Client: What is the target?

Consultant: It is a bacterial PIN domain-containing protein. The site combines a largely hydrophobic helical face with several acidic residues and a short loop.

Client: The target sequence is: MPDPHPLVLILDASCLLNLYATGRFGEILVVSLYRFAVADYVLDEEALFTLVRESFDGPLERAPVDLRPFIEDGLVEVMSVESTEEIATFVDLAIQIDDGEAITASLAAHRGCAVATDDRKARRVIAEQAPTVPLVSTLDLLSEWAEASQMSMSELKSVFAAMQTGASYVPGRRDPRFDWWVEVMQEEV

The starting design, a 94-residue minibinder, is: RRRRRRRDDDDDDDRDRRDDDDERRFFRKYFRKLERLYDYYYEKLDESDDERYEEMLEELYDLMLPYYEEFDDDDGDDDDDLDRFIRRRRRRRR

Here is the predicted structure of the unmutated complex.
């Protein structure tokens, strides 16, 4: 039986940029078990650009992030801080982690959502101060998508390379999926 | 605080000054985070006229006020900052 109430996953700025930089943002959102959200502050103030090359061997240039098609299609919900409790939790967290991470975690803690973040300090702080909030990584989402889409290793290498170029993503060595990343990136194409 | 754990000595003045500096930096960060959120949602209210933002801005103001009253700001802007907060709140109530 399908779950009638899928968990909402709120993307921090870095995870949003990572997924967007793949060029497959819509595909990833559609196949995921989560419903996706982003804080308005993150969207307006933090997740502004990815980097692209317009020509082979050319310089990296900024490409604006545009979530409007995904919001209009109902694939991404935009959330705002709405309560004194959310404000208080935001400030307590923001003393230790970035503002976007803190807003994202505060919304998730008070609304029963999960958080997508790769930052080791943010993950540690959230686990300590908001332990009910499930944490999801960029590679967790890509692993789910790659399996659901039956991606070949060479296709996946192209996606990882786009993410690395566009969002400067490299997984930390302690990421549970680090070996997967290395295996994919070592694929001969 | 972590830097002060390396000191096992009689230099109480340096420890006290560092503790005061750390505490002041903490309260300043806390106040600045509230202020940044207030200014962000104040701009959202100007753009949309959504009354949800008015209620949230009043809650933010109430959270910020004790920190203004407790600050001894040597920049000479204490009264200006407090007056700015009070004027924002009075406009909201009207």
């Amino acid at each position: 039986m399908p779950d009638p109430h899928p968990l909402v996953l709120i993307l921090d700025a870095s995870c949003l940029l990572n997924l967007y930089a793949t060029g497959r943002f819509g595909e990833i959102l559609v196949v995921s078990l989560y419903r996706f959200a982003v804080a308005d502050y993150v969207l307006d103030e933090e997740a502004l650009f990815t980097l692209v090359r317009e020509s082979f061997d050319g310089p990296l240039e900024r490409a604006p992030v545009d979530l409007r098609p995904f919001i209009e299609d109902g694939l991404v919900e935009v959330m705002s801080v709405e309560s004194t409790e959310e404000i208080a939790t935001f400030v307590d967290l923001a003393i230790q982690i970035d503002d976007g991470e803190a807003i994202t975690a505060s919304l998730a803690a008070h609304r029963g959502c999960a958080v997508a973040t790769d930052d080791r300090k943010a993950r540690r702080v959230i686990a300590e101060q908001a332990p009910t909030v499930p944490l999801v990584s960029t590679l967790d989402l890509l692993s789910e998508w790659a399996e659901a889409s039956q991606m070949s290793m060479s296709e996946l290498k192209s996606v990882f390379a786009a993410m690395q170029t566009g969002a400067s993503y490299v997984p930390g060595r302690r990421d549970p999926r680090f070996d997967w990343w290395v295996e994919v990136m070592q694929e001969e194409v | 605080r972590r830097r002060r754990r390396r000191r096992d000595d009689d230099d109480d003045d340096d420890r006290d000054r560092r503790d005061d500096d750390d505490e002041r930096r903490f309260f300043r960060k806390y106040f600045r985070k509230l202020e940044r959120l207030y200014d962000y949602y104040y701009e959202k209210l100007d753009e949309s006229d959504d009354e949800r933002y008015e209620e949230m801005l009043e809650e933010l103001y109430d959270l910020m006020l004790p920190y203004y009253e407790e600050f001894d700001d040597d920049d000479g802007d204490d009264d200006d900052d407090l007056d700015r907060f009070i004027r924002r709140r009075r406009r909201r109530r009207r």

Consultant: Its first and second helices meet the site. All structures and binding outcomes here are computed, with none measured in the lab. Each candidate is compared with the reference, the best design so far.

Client: What does Y41R do in the binder's first helix?

Consultant: Predicted binding is reduced. The tyrosine hydrogen-bonds to target D40 and the backbone of V81, while packing against both and S80. Arginine yields no reliable pose, suggesting that a positive charge cannot substitute for the ring's fit.

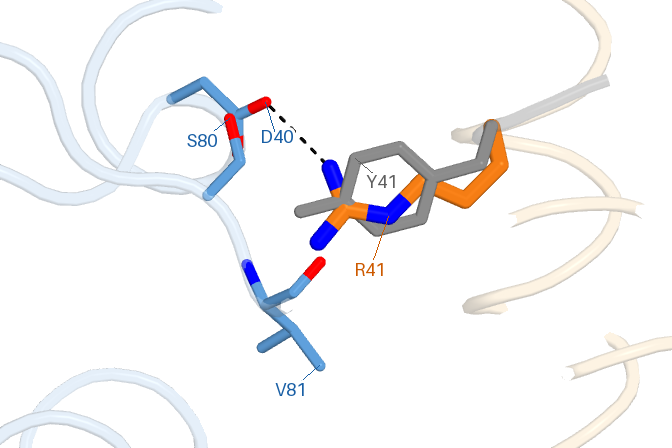
Y41R beside target D40, S80 and V81, with the old side chain gray, the new one orange and target residues blue. Throughout, dashed lines are the polar contacts of just the one model drawn; the text goes by what most predictions agree on, which may be fewer bonds.

Client: And K44L, a turn further along?

Consultant: The calculation disfavors it. Binder K44 forms a salt bridge with target D44, which leucine cannot make. That loss is a plausible cause, though the new pose is uncertain.

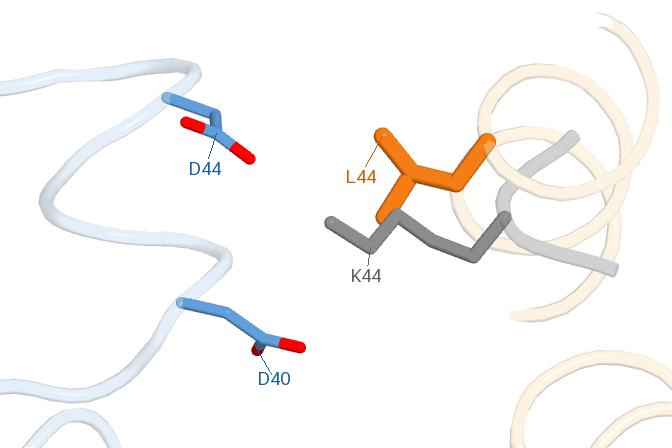
K44L with target D40 and D44.

Client: What about R36K, Y40W and Y41R together?

Consultant: This candidate is disfavored by the calculation. Binder R36 reaches target Y41 and D99, while binder Y40 lies against target D40, Y41, D44 and E45. No dependable pose emerges. Y41R is unfavorable alone, so this says little about the other replacements.

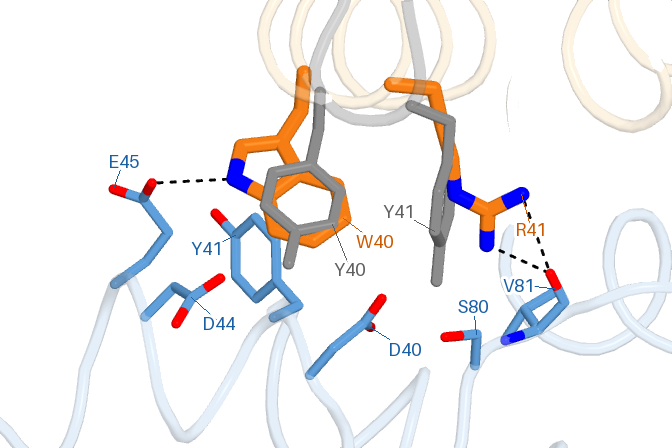
Y40W and Y41R with target D40, Y41, D44, E45, S80 and V81.

Client: Suppose we combine K33D in the first helix with R52Q and L60V in the second?

Consultant: Predicted binding is greatly reduced. In the reference, K33 and R52 form salt bridges with target D99 and E82, and L60 touches target I87. Aspartate could repel D99, glutamine removes a charge and valine has less reach, but without a trustworthy pose or separate replacements, the cause stays open.

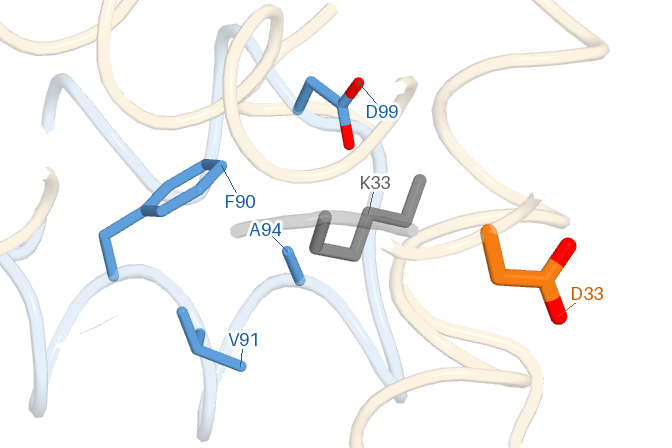
K33D, laid onto the earlier design's pose, with target F90, V91, A94 and D99.

Client: How does the binder fare with Y40F?

Consultant: The calculation strongly favors it, and it becomes the reference. Phenylalanine keeps the packing against target D40, Y41, D44 and E45, giving up the hydroxyl's hydrogen bonds to D44 and the backbone of D40 and Y41. Perhaps those bonds do not repay the cost of removing the hydroxyl from water, or the ring settles better without it.

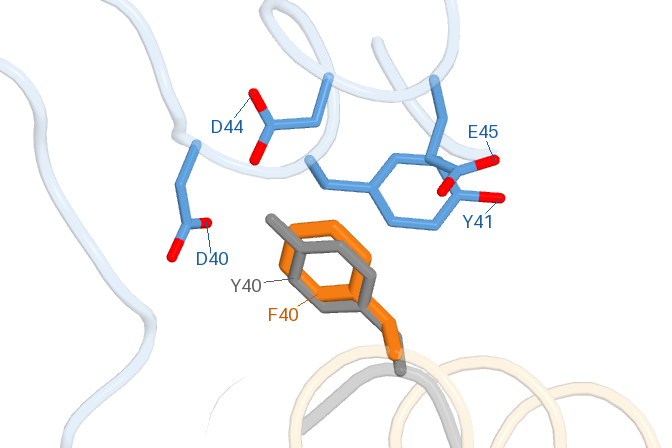
Y40F with target D40, Y41, D44 and E45.

Client: What happens with M56S in the second helix?

Consultant: Predicted binding is reduced. Methionine rests against target V81, E82 and I87, whereas serine offers a hydrogen bond to the V81 backbone. That bond apparently does not compensate for the lost nonpolar bulk.

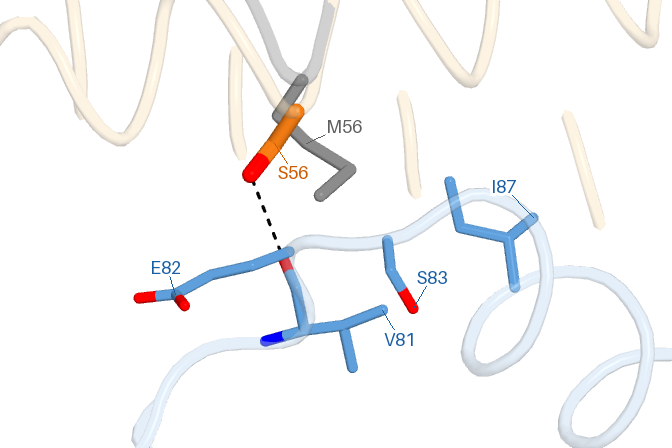
M56S with target V81, E82, S83 and I87.

Client: And L37M, in the first helix?

Consultant: It is strongly disfavored by the calculation. Leucine sits against target F90, and methionine leaves the complex without a convincing pose. Both are hydrophobic, so leucine's branched shape may be what matters.

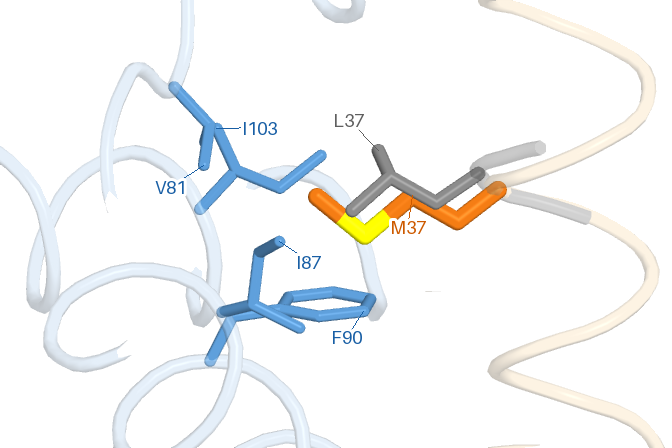
L37M with target V81, I87, F90 and I103.

Client: What about L34E and L60M, one in each helix?

Consultant: The calculation disfavors the pair. The new residues still touch target V91 and I87, respectively, but binder M56 loses contact with I87. Placing a charge against nonpolar V91 could be costly, although neither replacement is isolated.

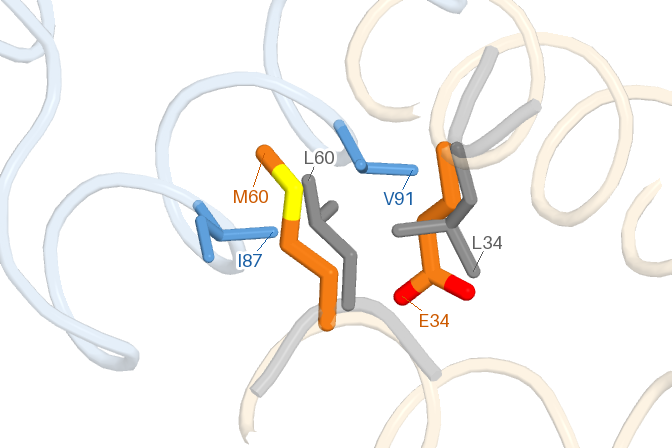
L34E and L60M with target I87 and V91.

Client: How about Y30A in the first helix with M56I in the second?

Consultant: Predicted binding is improved, and both replacements enter the reference. Tyrosine leans on target V91, while alanine only grazes V91 and I95. Isoleucine trades methionine's packing for light contact with target S80, V81 and E82. Binder K33 also leaves V91, and binder E43 approaches the like-charged target E45. These contacts do not explain the gain.

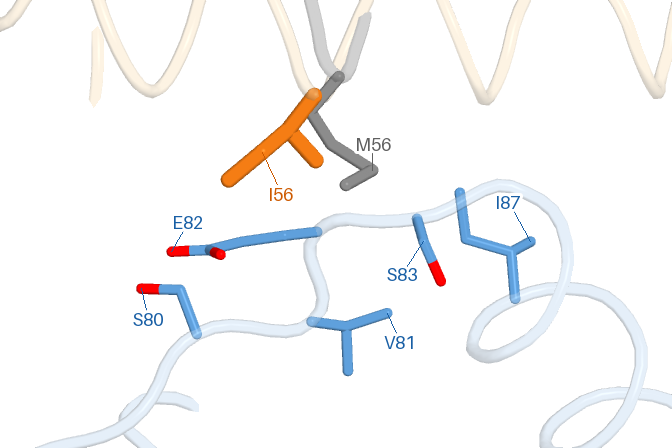
M56I with target S80, V81, E82, S83 and I87.

Client: What do R36H, F40L and L63I do together?

Consultant: Predicted binding is sharply reduced, with no reliable pose. Mostly neutral histidine is a poor substitute in R36's salt bridge to target D99. Leucine removes the ring lying against target Y41 and its acidic neighbors, and isoleucine reshapes a second-helix side chain touching target T84 and I87. Any of these could contribute.

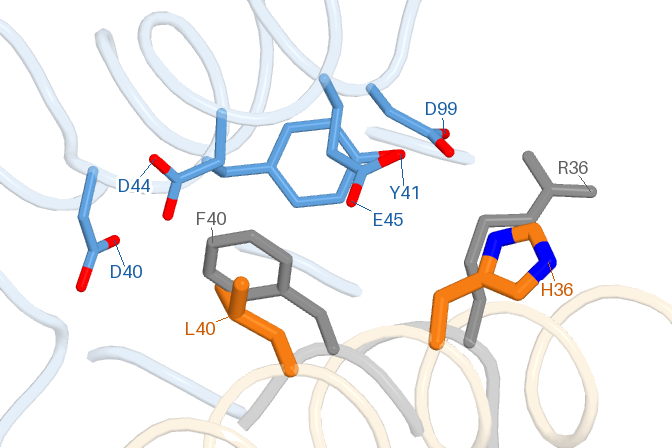
F40L and R36H with target D40, Y41, D44, E45 and D99.

Client: And D8R and R36K in the first helix, plus E59M in the second?

Consultant: The calculation favors this candidate, making it the reference. Binder position 8 has no steady target contact either way, and K36 preserves the salt bridge to target D99. Methionine swaps glutamate's hydrogen bond to target T84 for packing along E82, S83 and T84, while binder K33 loses contact with target F90. Broader packing and less negative charge near E82 may help, but the credit belongs to the set.

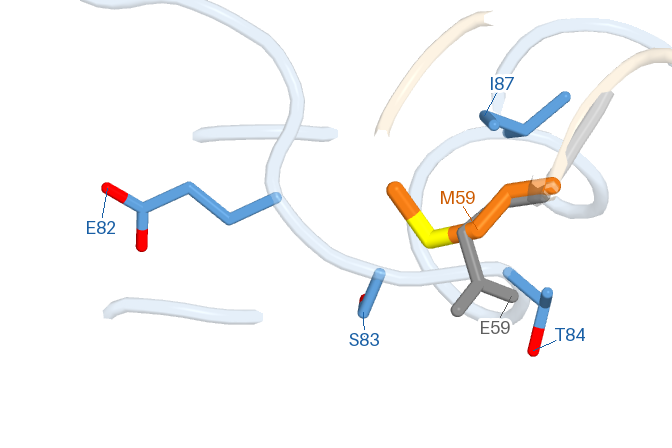
E59M with target E82, S83, T84 and I87.

Client: What follows from A30G, K33V and K44R, all in the first helix?

Consultant: Predicted binding is reduced. Valine touches target F90, V91 and A94 but forfeits lysine's salt bridge to D99. Glycine only brushes target V91, arginine keeps the bridge to D44, and binder K29 gains a hydrogen bond to the target's I95 backbone. The lost bridge or glycine's tendency to loosen helices could be responsible.

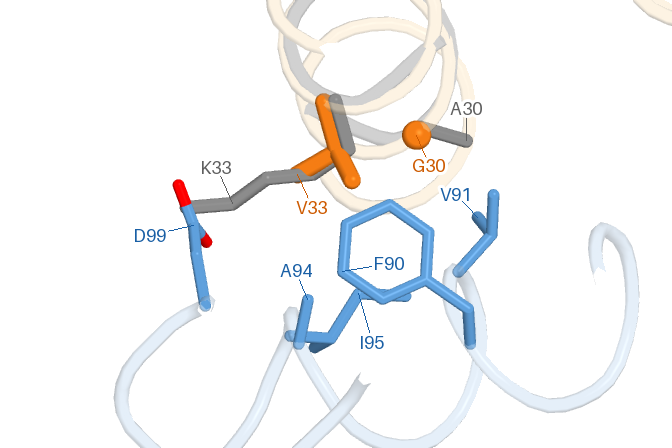
K33V and A30G with target F90, V91, A94, I95 and D99.

Client: What about F26H, earlier in that helix?

Consultant: Predicted binding is essentially unchanged, so the reference stays. Both rings rest on target I95, suggesting that this contact tolerates some polarity.

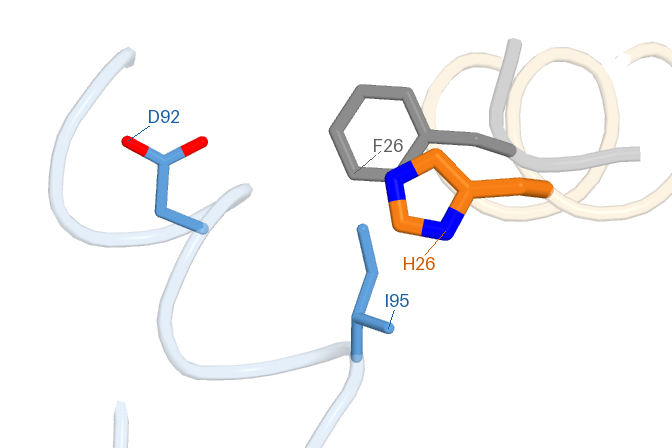
F26H with target D92 and I95.

Client: And R6E, D10M and E43R, also in the first helix?

Consultant: The calculation shows no clear preference, and they are not kept. Binder positions 6 and 10 make no lasting target contact. R43 turns a like-charge encounter with target E45 into a salt bridge, yet that attractive pairing brings no net gain in this combination.

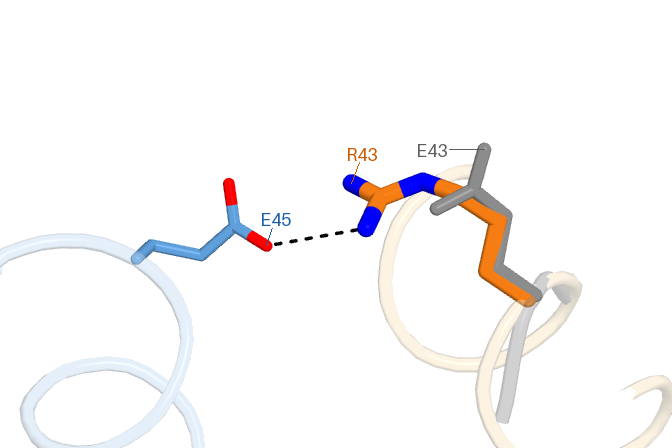
E43R with target E45.

Client: How do R4S and R6E fare, near the binder's N-terminus?

Consultant: They leave predicted binding about the same and are not carried forward. Neither position steadily touches the target before or after, which fits the outcome.

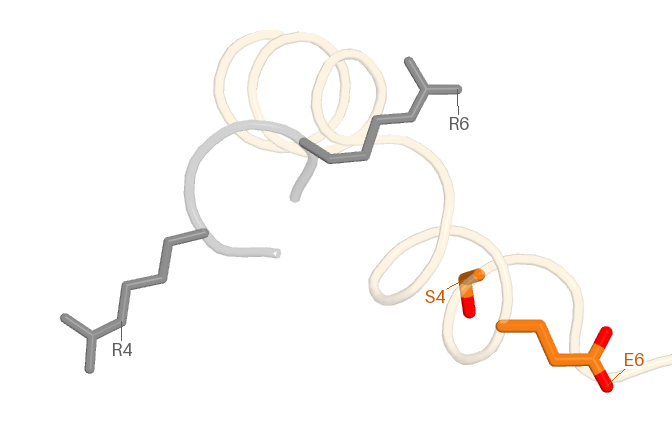
R4S and R6E, with the old binder laid onto the new pose and no target residue close enough to draw.

Client: What does L60I do in the second helix?

Consultant: Predicted binding is effectively unchanged, and leucine stays. Either isomer meets target I87, so the branching seems to matter little here.

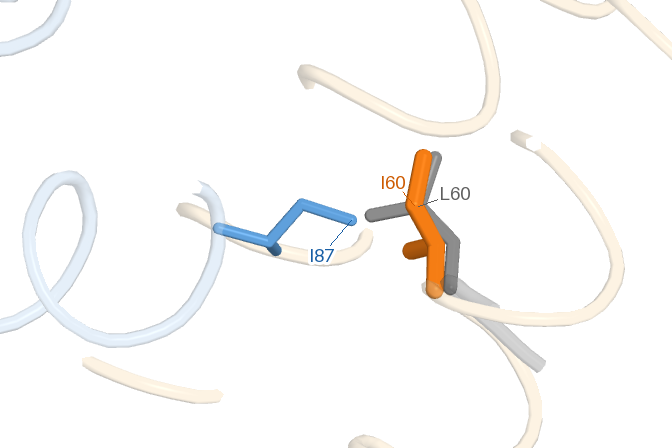
L60I with target I87.

Client: Which design is best overall?

Consultant: The one carrying D8R, Y30A, R36K, Y40F, M56I and E59M. Its modelled interface is confident, and its predicted binding is greatly improved over the start.

Its sequence is: RRRRRRRRDDDDDDRDRRDDDDERRFFRKAFRKLEKLYDFYYEKLDESDDERYEEILEMLYDLMLPYYEEFDDDDGDDDDDLDRFIRRRRRRRR

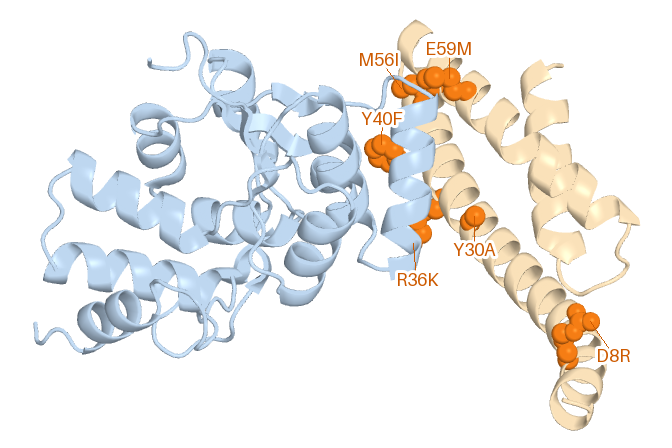
The whole final complex, with the target pale blue, the binder pale orange and side chains differing from the start as orange spheres.

Client: What does this target want from a binder?

Consultant: The predictions favor a hydrophobic core of contacts bordered by positive charges. On the binder, the clearest preferences are phenylalanine at 40 against target Y41 and its acidic neighbors, tyrosine at 41 against D40 and V81, leucine at 37 against I87, F90 and I103, and a positive residue at 44 facing D44.

Less firmly, they favor lysines at binder positions 33 and 36 facing target D99, and nonpolar side chains at 34, 56, 59, 60 and 63 covering target V91, the V81–T84 stretch and I87. Binder position 26 tolerates histidine, and 60 tolerates isoleucine.

They argue against a ring hydroxyl at binder position 40, arginine at 41, methionine at 37, leucine at 44 and serine at 56. An added hydrogen bond or salt bridge does not by itself ensure better predicted binding.